The target was the GOLD domain of endosomal protein P24B from Saccharomyces cerevisiae.

Target sequence: RRCFFEDLSKGDELSISFQFGDRNPQSSSQLTGDFIIYGPERHEVLKTVRDTSHGEITLSAPYKGHFQYCFLNENTGIETKDVTFNIHG

Starting antibody Fv, with VH and VL each numbered sequentially: VH: QVQLVQSGAEVKKPGASVKVSCKASGYNFKGYFLHWVRQAPGQGLEWMGYILSKEDDKKYNEKFKGKATMTSDTSASTAYMELSSLRSDDTAVYYCARELHYTFIFAYWGQGTTVTVSS VL: DIVMTQSPSTLSASVGDRVTITCKASQSIDDDLAWYQQKPGKAPKLLISDATKLESGVPSRFSGSGSGTEFTLTISSLQPDDFATYFCQQDDSSTLTFGQGTKLEIK

All structures and changes in binding described here were computed rather than measured.

## Candidate 1

The VH p.Leu52Tyr variant, set against the starting sequence, was predicted to be a far weaker binder. In CDR-H2, Leu52 had rested against target Val45, whereas with tyrosine the antibody could not be placed reliably. The larger ring may not have fitted this hydrophobic contact. The starting design remained the parent sequence.

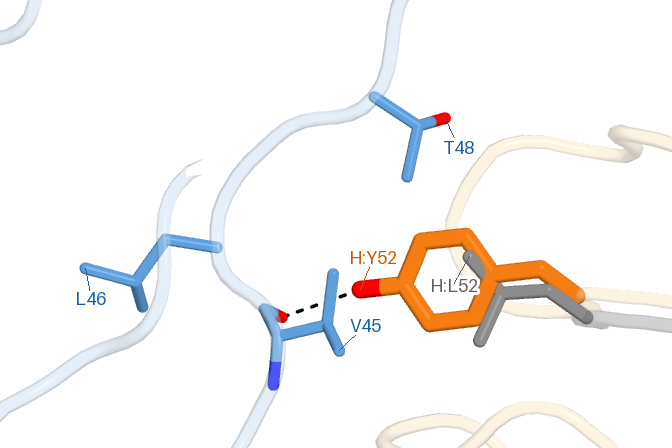
VH p.Leu52Tyr near target Val45, Leu46 and Thr48, with the old side chain gray, the new one orange and target residues blue. Dashes in these pictures mark polar contacts in a single prediction; the text goes by what most predictions agree on, which may be fewer bonds.

## Candidate 2

On this prediction, VH p.Glu99Asp, VH p.His101Gly and VL p.Thr95Ile together strengthened binding. In CDR-H3, position 99 had no steady contact in either form, and Gly101 only grazed target Tyr38 and His43, where histidine had packed on His43. In CDR-L3, position 95 lost its hydrogen bonds to the target Glu74 backbone, while VL Gln27 gained packing on target Thr76. These contacts did not readily explain the gain. All three edits entered the parent sequence.

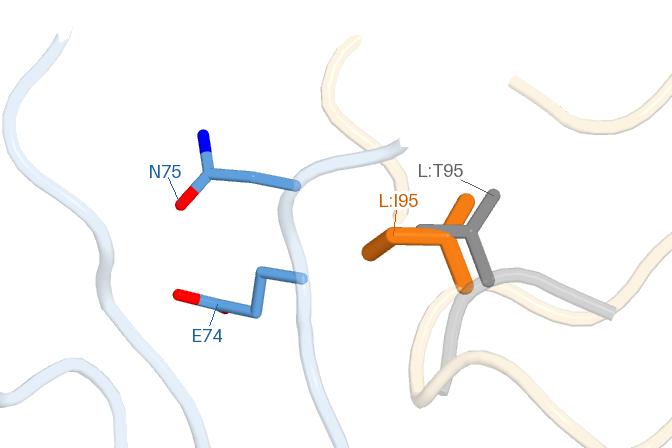
VL p.Thr95Ile beside target Glu74 and Asn75.

## Candidate 3

For VH p.Tyr32Arg, the computed call was no real difference from the parent sequence. Arginine kept this CDR-H1 position's hydrogen bond to the target Arg42 backbone, while its packing moved from target Arg42 and Glu44 to His43. The exchange appeared roughly even, and the edit was not kept.

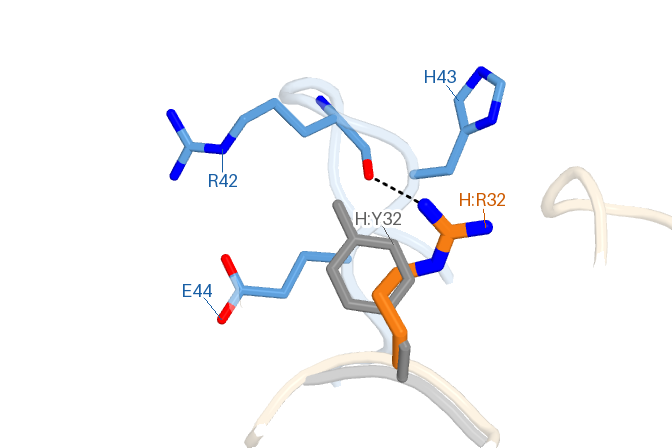
VH p.Tyr32Arg beside target Arg42, His43 and Glu44.

## Candidate 4

VH p.Tyr102Trp, within CDR-H3, favored predicted binding. Tryptophan still lay against target His43 and Gln68, gave up Tyr38, and hydrogen-bonded through its backbone to target Arg1. VL Ser93 and Ser94 gained hydrogen bonds to the target backbone around Asn73 and Glu74, although VL Asp50 lost its salt bridge to Arg1. The larger ring may have seated both chains more favorably. The edit was carried forward.

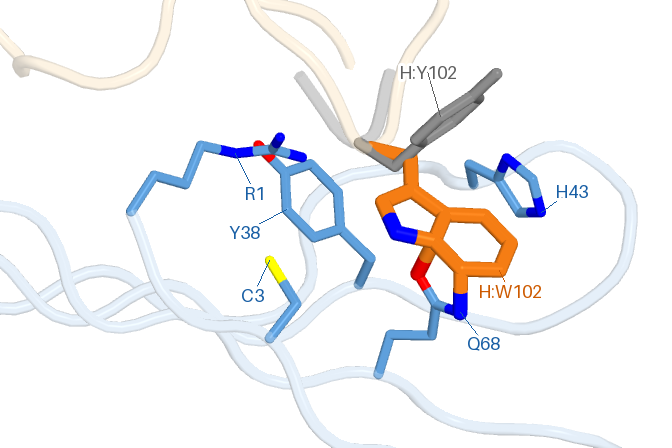
VH p.Tyr102Trp among target Arg1, Tyr38, His43 and Gln68.

## Candidate 5

With VH p.Lys54Leu, VL p.Ile29Val and VL p.Asp92Tyr, the modelled interaction was slightly disfavored. In CDR-H2, Leu54 traded a hydrogen bond to the target Val45 backbone for packing on Val45 and Leu46. In CDR-L3, Tyr92 kept the backbone pairing with target Arg1 but lost the side-chain bond to it, reaching Thr76 and Gly77 instead. VL position 29 had no stable contact either way. The new packing apparently did not repay the lost polar bonds, and the edits were dropped.

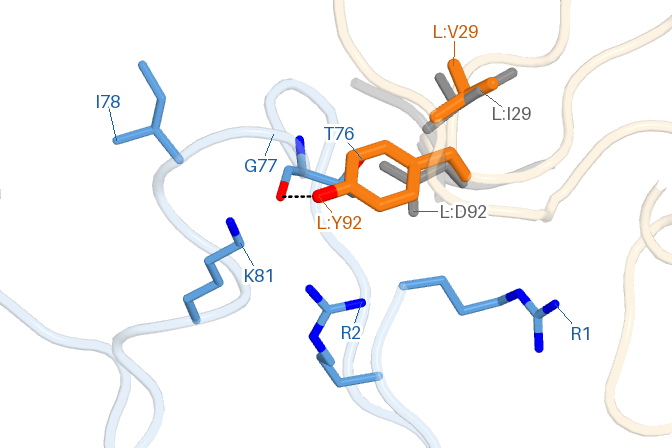
VL p.Asp92Tyr and p.Ile29Val near target Arg1, Arg2, Thr76 and Gly77.

## Candidate 6

The variant with VH p.Gly31Asn, VH p.Lys58Thr and VL p.Asp92Tyr was predicted to bind about as well as the parent sequence. In CDR-H1, Asn31 took over hydrogen bonding and packing on target Glu44 from VH Asn28. VH Thr58 preserved a bond to target Arg50, which came from the binder's backbone. VL Tyr92 again lacked aspartate's side-chain bond to target Arg1. Gains and losses may have cancelled, and nothing was retained.

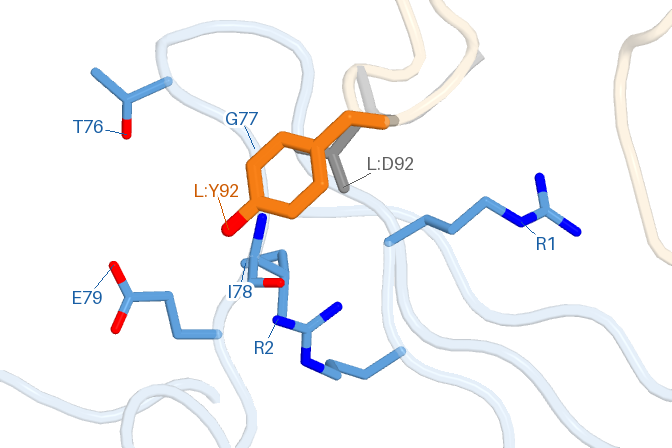
VL p.Asp92Tyr near target Arg1, Gly77 and Ile78.

## Candidate 7

In the prediction, VH p.Lys54Leu, VH p.Thr103Asn and VL p.Asp92Tyr made binding much weaker. VH Leu54 touched target Leu46 instead of bonding to Val45, and VL Tyr92 held only the backbone pairing with target Arg1. Position 103 in CDR-H3 stayed at the fringe of target Arg1 and Tyr38. Lost hydrogen bonds plausibly contributed, but no single edit could be blamed. The parent sequence stood.

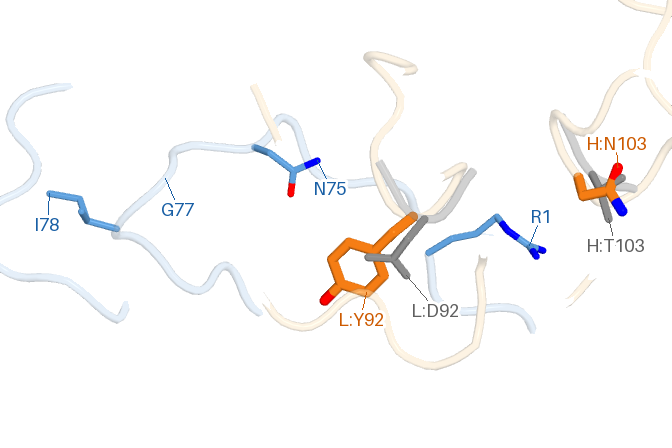
VL p.Asp92Tyr and VH p.Thr103Asn with target Arg1, Asn75, Gly77 and Ile78.

## Candidate 8

For VH p.Asp57Leu, VL p.Ser93Tyr and VL p.Ile95His, the computed call was far worse. In CDR-H2, Asp57 had formed a salt bridge with target Arg50 and a hydrogen bond with Thr48. In CDR-L3, Ser93 had bonded to the backbone of target Asn73 and Glu74, and Ile95 had leaned on Glu74. The candidate found no dependable binding position and was discarded. Removing a charge pair while enlarging CDR-L3 may have unsettled both patches.

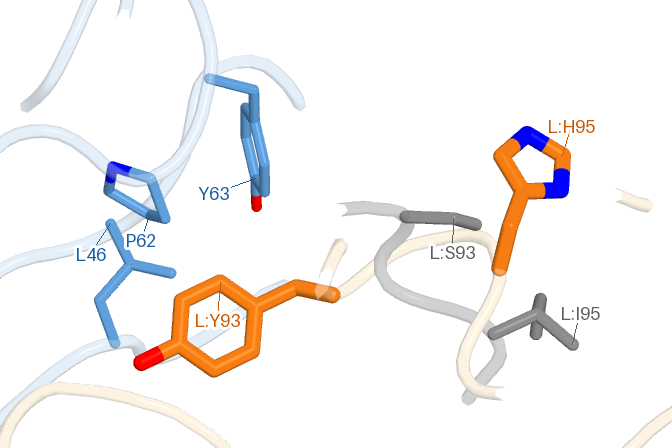
VL p.Ser93Tyr and p.Ile95His, with the old binder laid onto the new pose and target Leu46, Pro62 and Tyr63 drawn.

## Candidate 9

VL p.Asp92Tyr alone, within CDR-L3, disfavored predicted binding. Tyrosine kept the backbone pairing with target Arg1 and packed against Gly77, but forfeited the side-chain hydrogen bond to the Arg1 backbone. Neighboring VL Ser93 also lost its bond to target Asn73. This isolated edit suggested that a small acid suited the basic Arg1 region better than an aromatic ring. Aspartate stayed.

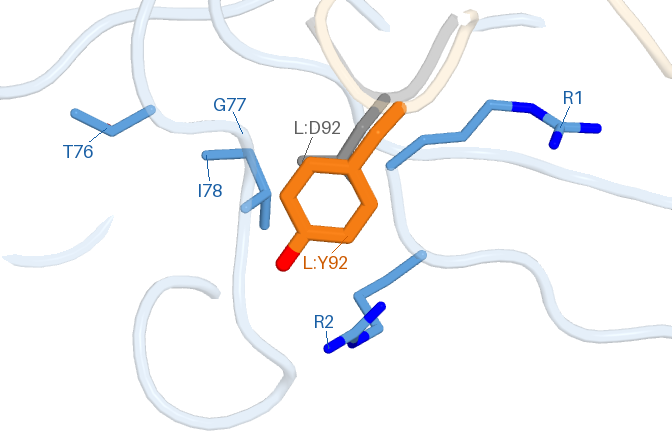
VL p.Asp92Tyr beside target Arg1, Arg2 and Gly77.

## Candidate 10

With VH p.Gly31Asn, VH p.Thr103Asn and VH p.Phe104Leu, the modelled interaction was favored. Asn31 kept the backbone bond to target Val45 and again replaced VH Asn28 on target Glu44. In CDR-H3, Asn103 remained peripheral, and Leu104 only brushed target Tyr38 and Leu72, where phenylalanine had packed on Ile36 and Leu72. VL Gln27 and Asp32 gained bonds to the backbone of target Gly77 and Arg1, respectively. The benefit may have come from a small resettling of the interface and could not be assigned to one edit. All three joined the parent sequence.

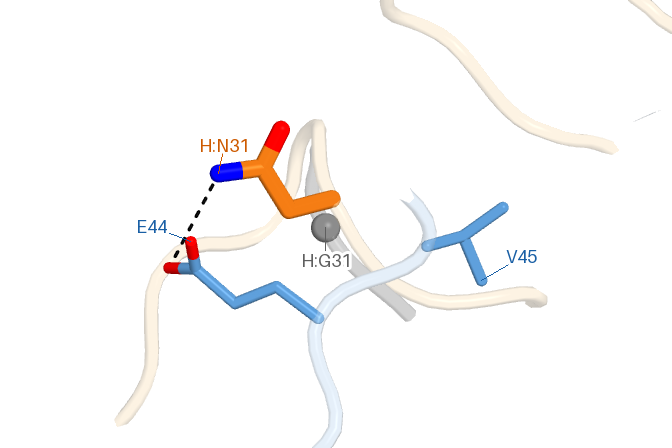
VH p.Gly31Asn beside target Glu44 and Val45.

## Candidate 11

The VH p.Tyr32His variant was predicted to be roughly equivalent to the parent sequence as a binder. Histidine stayed against target Glu44 but lost the hydrogen bond to the Arg42 backbone, while VH Lys54 gained contact with target Leu46. The lost bond was apparently dispensable or compensated. Tyrosine was retained.

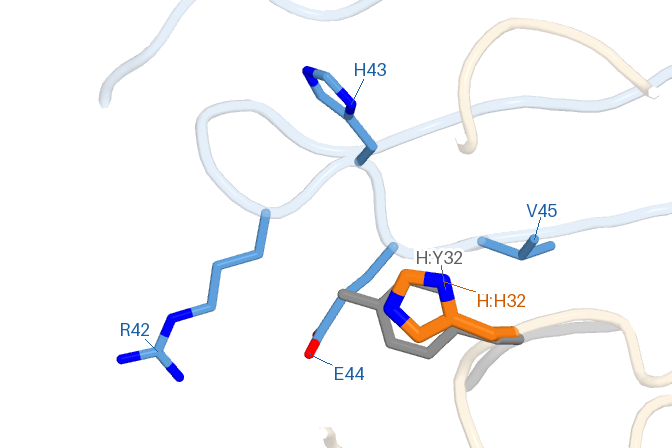
VH p.Tyr32His near target Arg42, His43, Glu44 and Val45.

## Candidate 12

As modelled, VH p.Lys54Leu, VH p.Asn103Thr and VL p.Asp92Tyr weakened binding greatly. The restored VH Thr103 packed against target Arg1, but VH Leu54 and VL Tyr92 lacked the side-chain bonds to the backbone of target Val45 and Arg1. VH Asn31 also lost its bond to target Glu44. Packing again seemed a poor substitute for hydrogen bonds, and the edits were set aside.

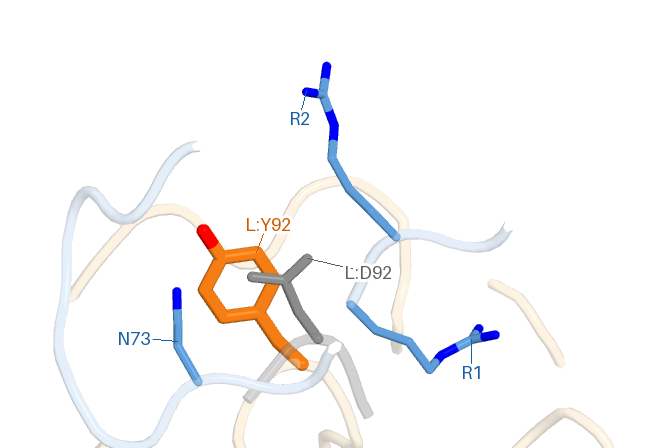
VL p.Asp92Tyr with target Arg1, Arg2 and Asn73.

## Candidate 13

For VH p.Asn103Ile, the computed call was slightly worse. Asparagine had skimmed target Arg1 and Tyr38, and isoleucine skimmed only Arg1. Adjacent VH Trp102 lost its backbone bond to Arg1, so the branched side chain may have acted indirectly by shifting the loop. The parent sequence was unchanged.

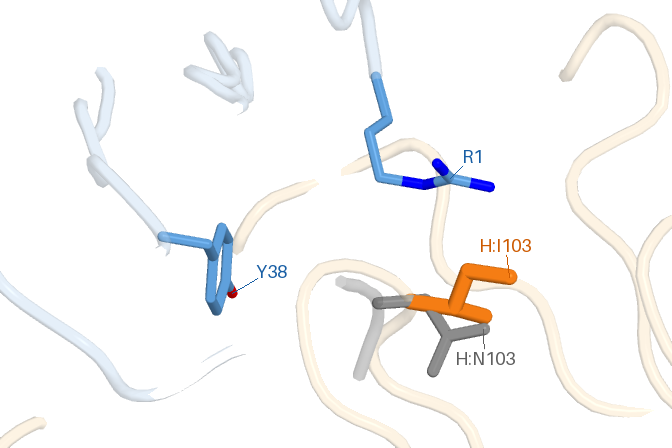
VH p.Asn103Ile near target Arg1 and Tyr38.

## Candidate 14

VL p.Ser94Asn, within CDR-L3, disfavored predicted binding. Asparagine preserved serine's contacts with target Asp34 and Asn73 and added a hydrogen bond to Asp34. However, VH Lys59 lost its salt bridge to target Glu74, and VL Gln27 let go of target Thr76 and Gly77. Accommodating the longer side chain probably cost more than the new bond returned. Serine stayed.

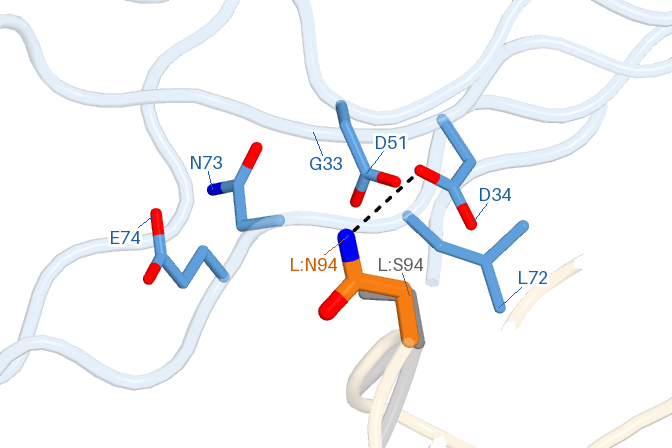
VL p.Ser94Asn among target Asp34, Asp51, Asn73 and Glu74.

## Candidate 15

With VH p.Asn31Ile, VH p.Tyr32Ser and VH p.Lys54Ile, the modelled interaction was disfavored. Ile31 still touched target Glu44 but could not hydrogen-bond to it. Ser32 bonded to the backbone of target His43 rather than Arg42 and no longer packed on Glu44, while Ile54 had no lasting contact. A thinner polar network along this target loop was a plausible cause. None of the edits was kept.

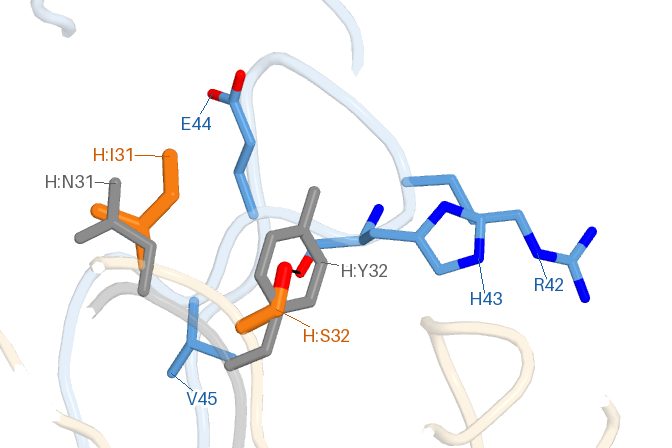
VH p.Asn31Ile and p.Tyr32Ser beside target Arg42, His43, Glu44 and Val45.

## Candidate 16

The variant with VH p.Trp102His, VH p.Asn103Tyr and VL p.Asp92Trp was predicted to bind slightly more weakly than the parent sequence. VH His102 kept target His43 and Gln68 and added Tyr38, but lost the backbone bond to Arg1. VH Tyr103 packed on Arg1, while VL Trp92 exchanged its side-chain bond there for packing on target Asn73. The added packing may have partly offset the lost bonds. The edits were not adopted.

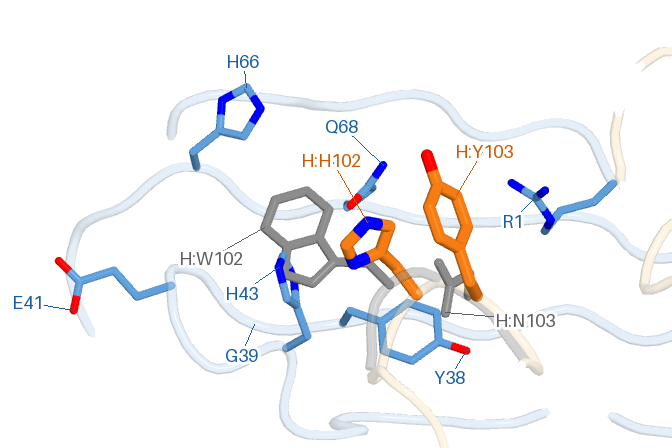
VH p.Trp102His and p.Asn103Tyr among target Arg1, Tyr38, His43 and Gln68.

## Candidate 17

On this prediction, VH p.Asn31Gly, VH p.Leu52Ile and VH p.Gly101His made binding far weaker. Gly31 ceded target Glu44 to VH Asn28, Ile52 still met target Val45, and His101 engaged target Tyr38 and His43. Elsewhere, VH Lys54 lost its bond to Val45, and VL Gln27 left target Thr76 and Gly77. Two edits reversed parts of earlier gains, but the contacts did not explain so large a drop. The parent sequence stood.

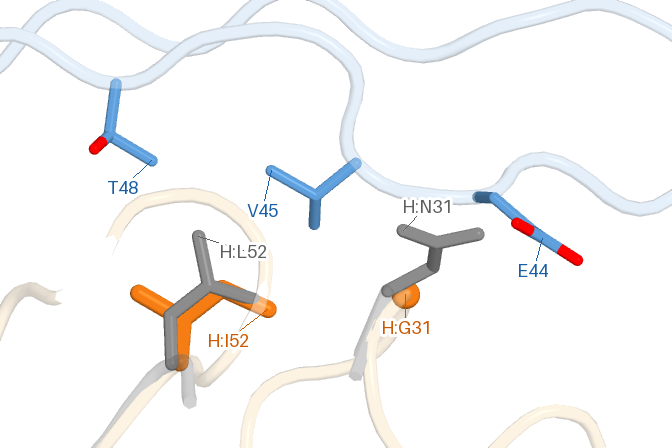
VH p.Asn31Gly and p.Leu52Ile near target Glu44, Val45 and Thr48.

## Candidate 18

For VH p.Asn31His, VH p.Lys59Gln and VL p.Asp32Leu, the computed call was worse. In CDR-H2, Lys59 had formed salt bridges with target Asp34, Asp51 and Glu74, whereas glutamine only hydrogen-bonded to Arg50. In CDR-L1, Leu32 replaced a salt bridge and hydrogen bond to target Arg1 with packing. VH His31 bonded to the target Val45 backbone instead of Glu44. Lost charge pairing was the likeliest reason, though no edit was isolated, and none was kept.

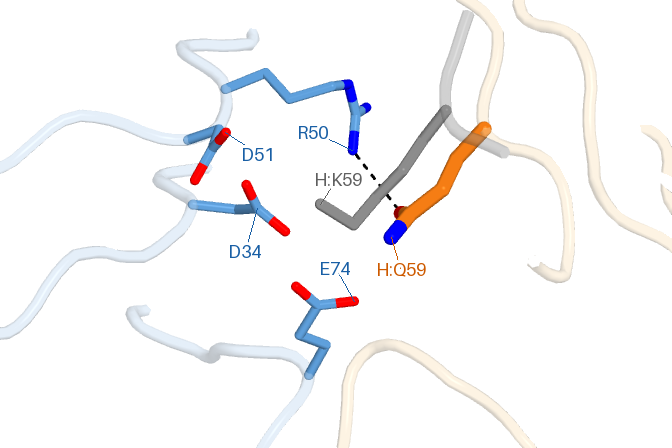
VH p.Lys59Gln among target Asp34, Arg50, Asp51 and Glu74.

## The resulting design

Candidate 10 was the best overall: VH: QVQLVQSGAEVKKPGASVKVSCKASGYNFKNYFLHWVRQAPGQGLEWMGYILSKEDDKKYNEKFKGKATMTSDTSASTAYMELSSLRSDDTAVYYCARDLGWNLIFAYWGQGTTVTVSS VL: DIVMTQSPSTLSASVGDRVTITCKASQSIDDDLAWYQQKPGKAPKLLISDATKLESGVPSRFSGSGSGTEFTLTISSLQPDDFATYFCQQDDSSILTFGQGTKLEIK

It carried VH p.Gly31Asn, p.Glu99Asp, p.His101Gly, p.Tyr102Trp, p.Thr103Asn and p.Phe104Leu, together with VL p.Thr95Ile. Its predicted binding was far better than that of the starting design, with moderate confidence in the modelled interface.

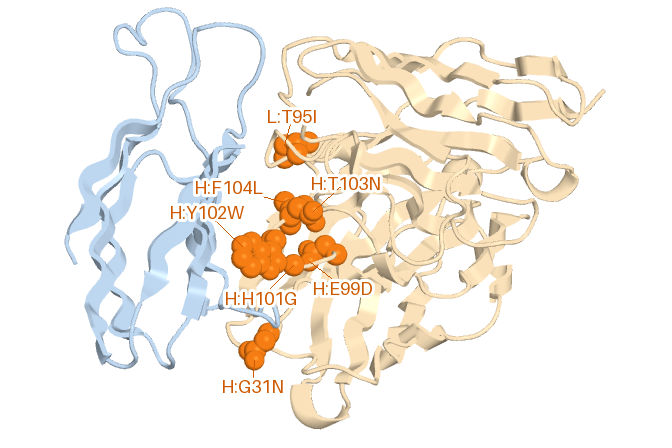
The whole final complex, with the target pale blue, the binder pale orange and side chains that differ from the start as orange spheres.

## What the predictions favored

The predictions favored matching the target's charged patches. Aspartates at VL 30, 32, 91 and 92 engaged target Arg1 and Arg2, VH Asp57 paired with target Arg50, and VH Lys59 met target Asp34, Asp51 and Glu74. Small serines at VL 93 and 94 held the backbone of target Asn73.

Along the target loop from Arg42 to Val45, they favored hydrogen-bonding side chains at VH 31 and 54, leucine at VH 52 and tryptophan at VH 102, the only edit that improved the design on its own. VH 32 tolerated arginine or histidine in place of tyrosine.

They disfavored tyrosine at VH 52 or VL 92, asparagine at VL 94 and, slightly, isoleucine at VH 103. No candidate that replaced a charged interface residue with a hydrophobic or aromatic one improved predicted binding, even when it gained packing.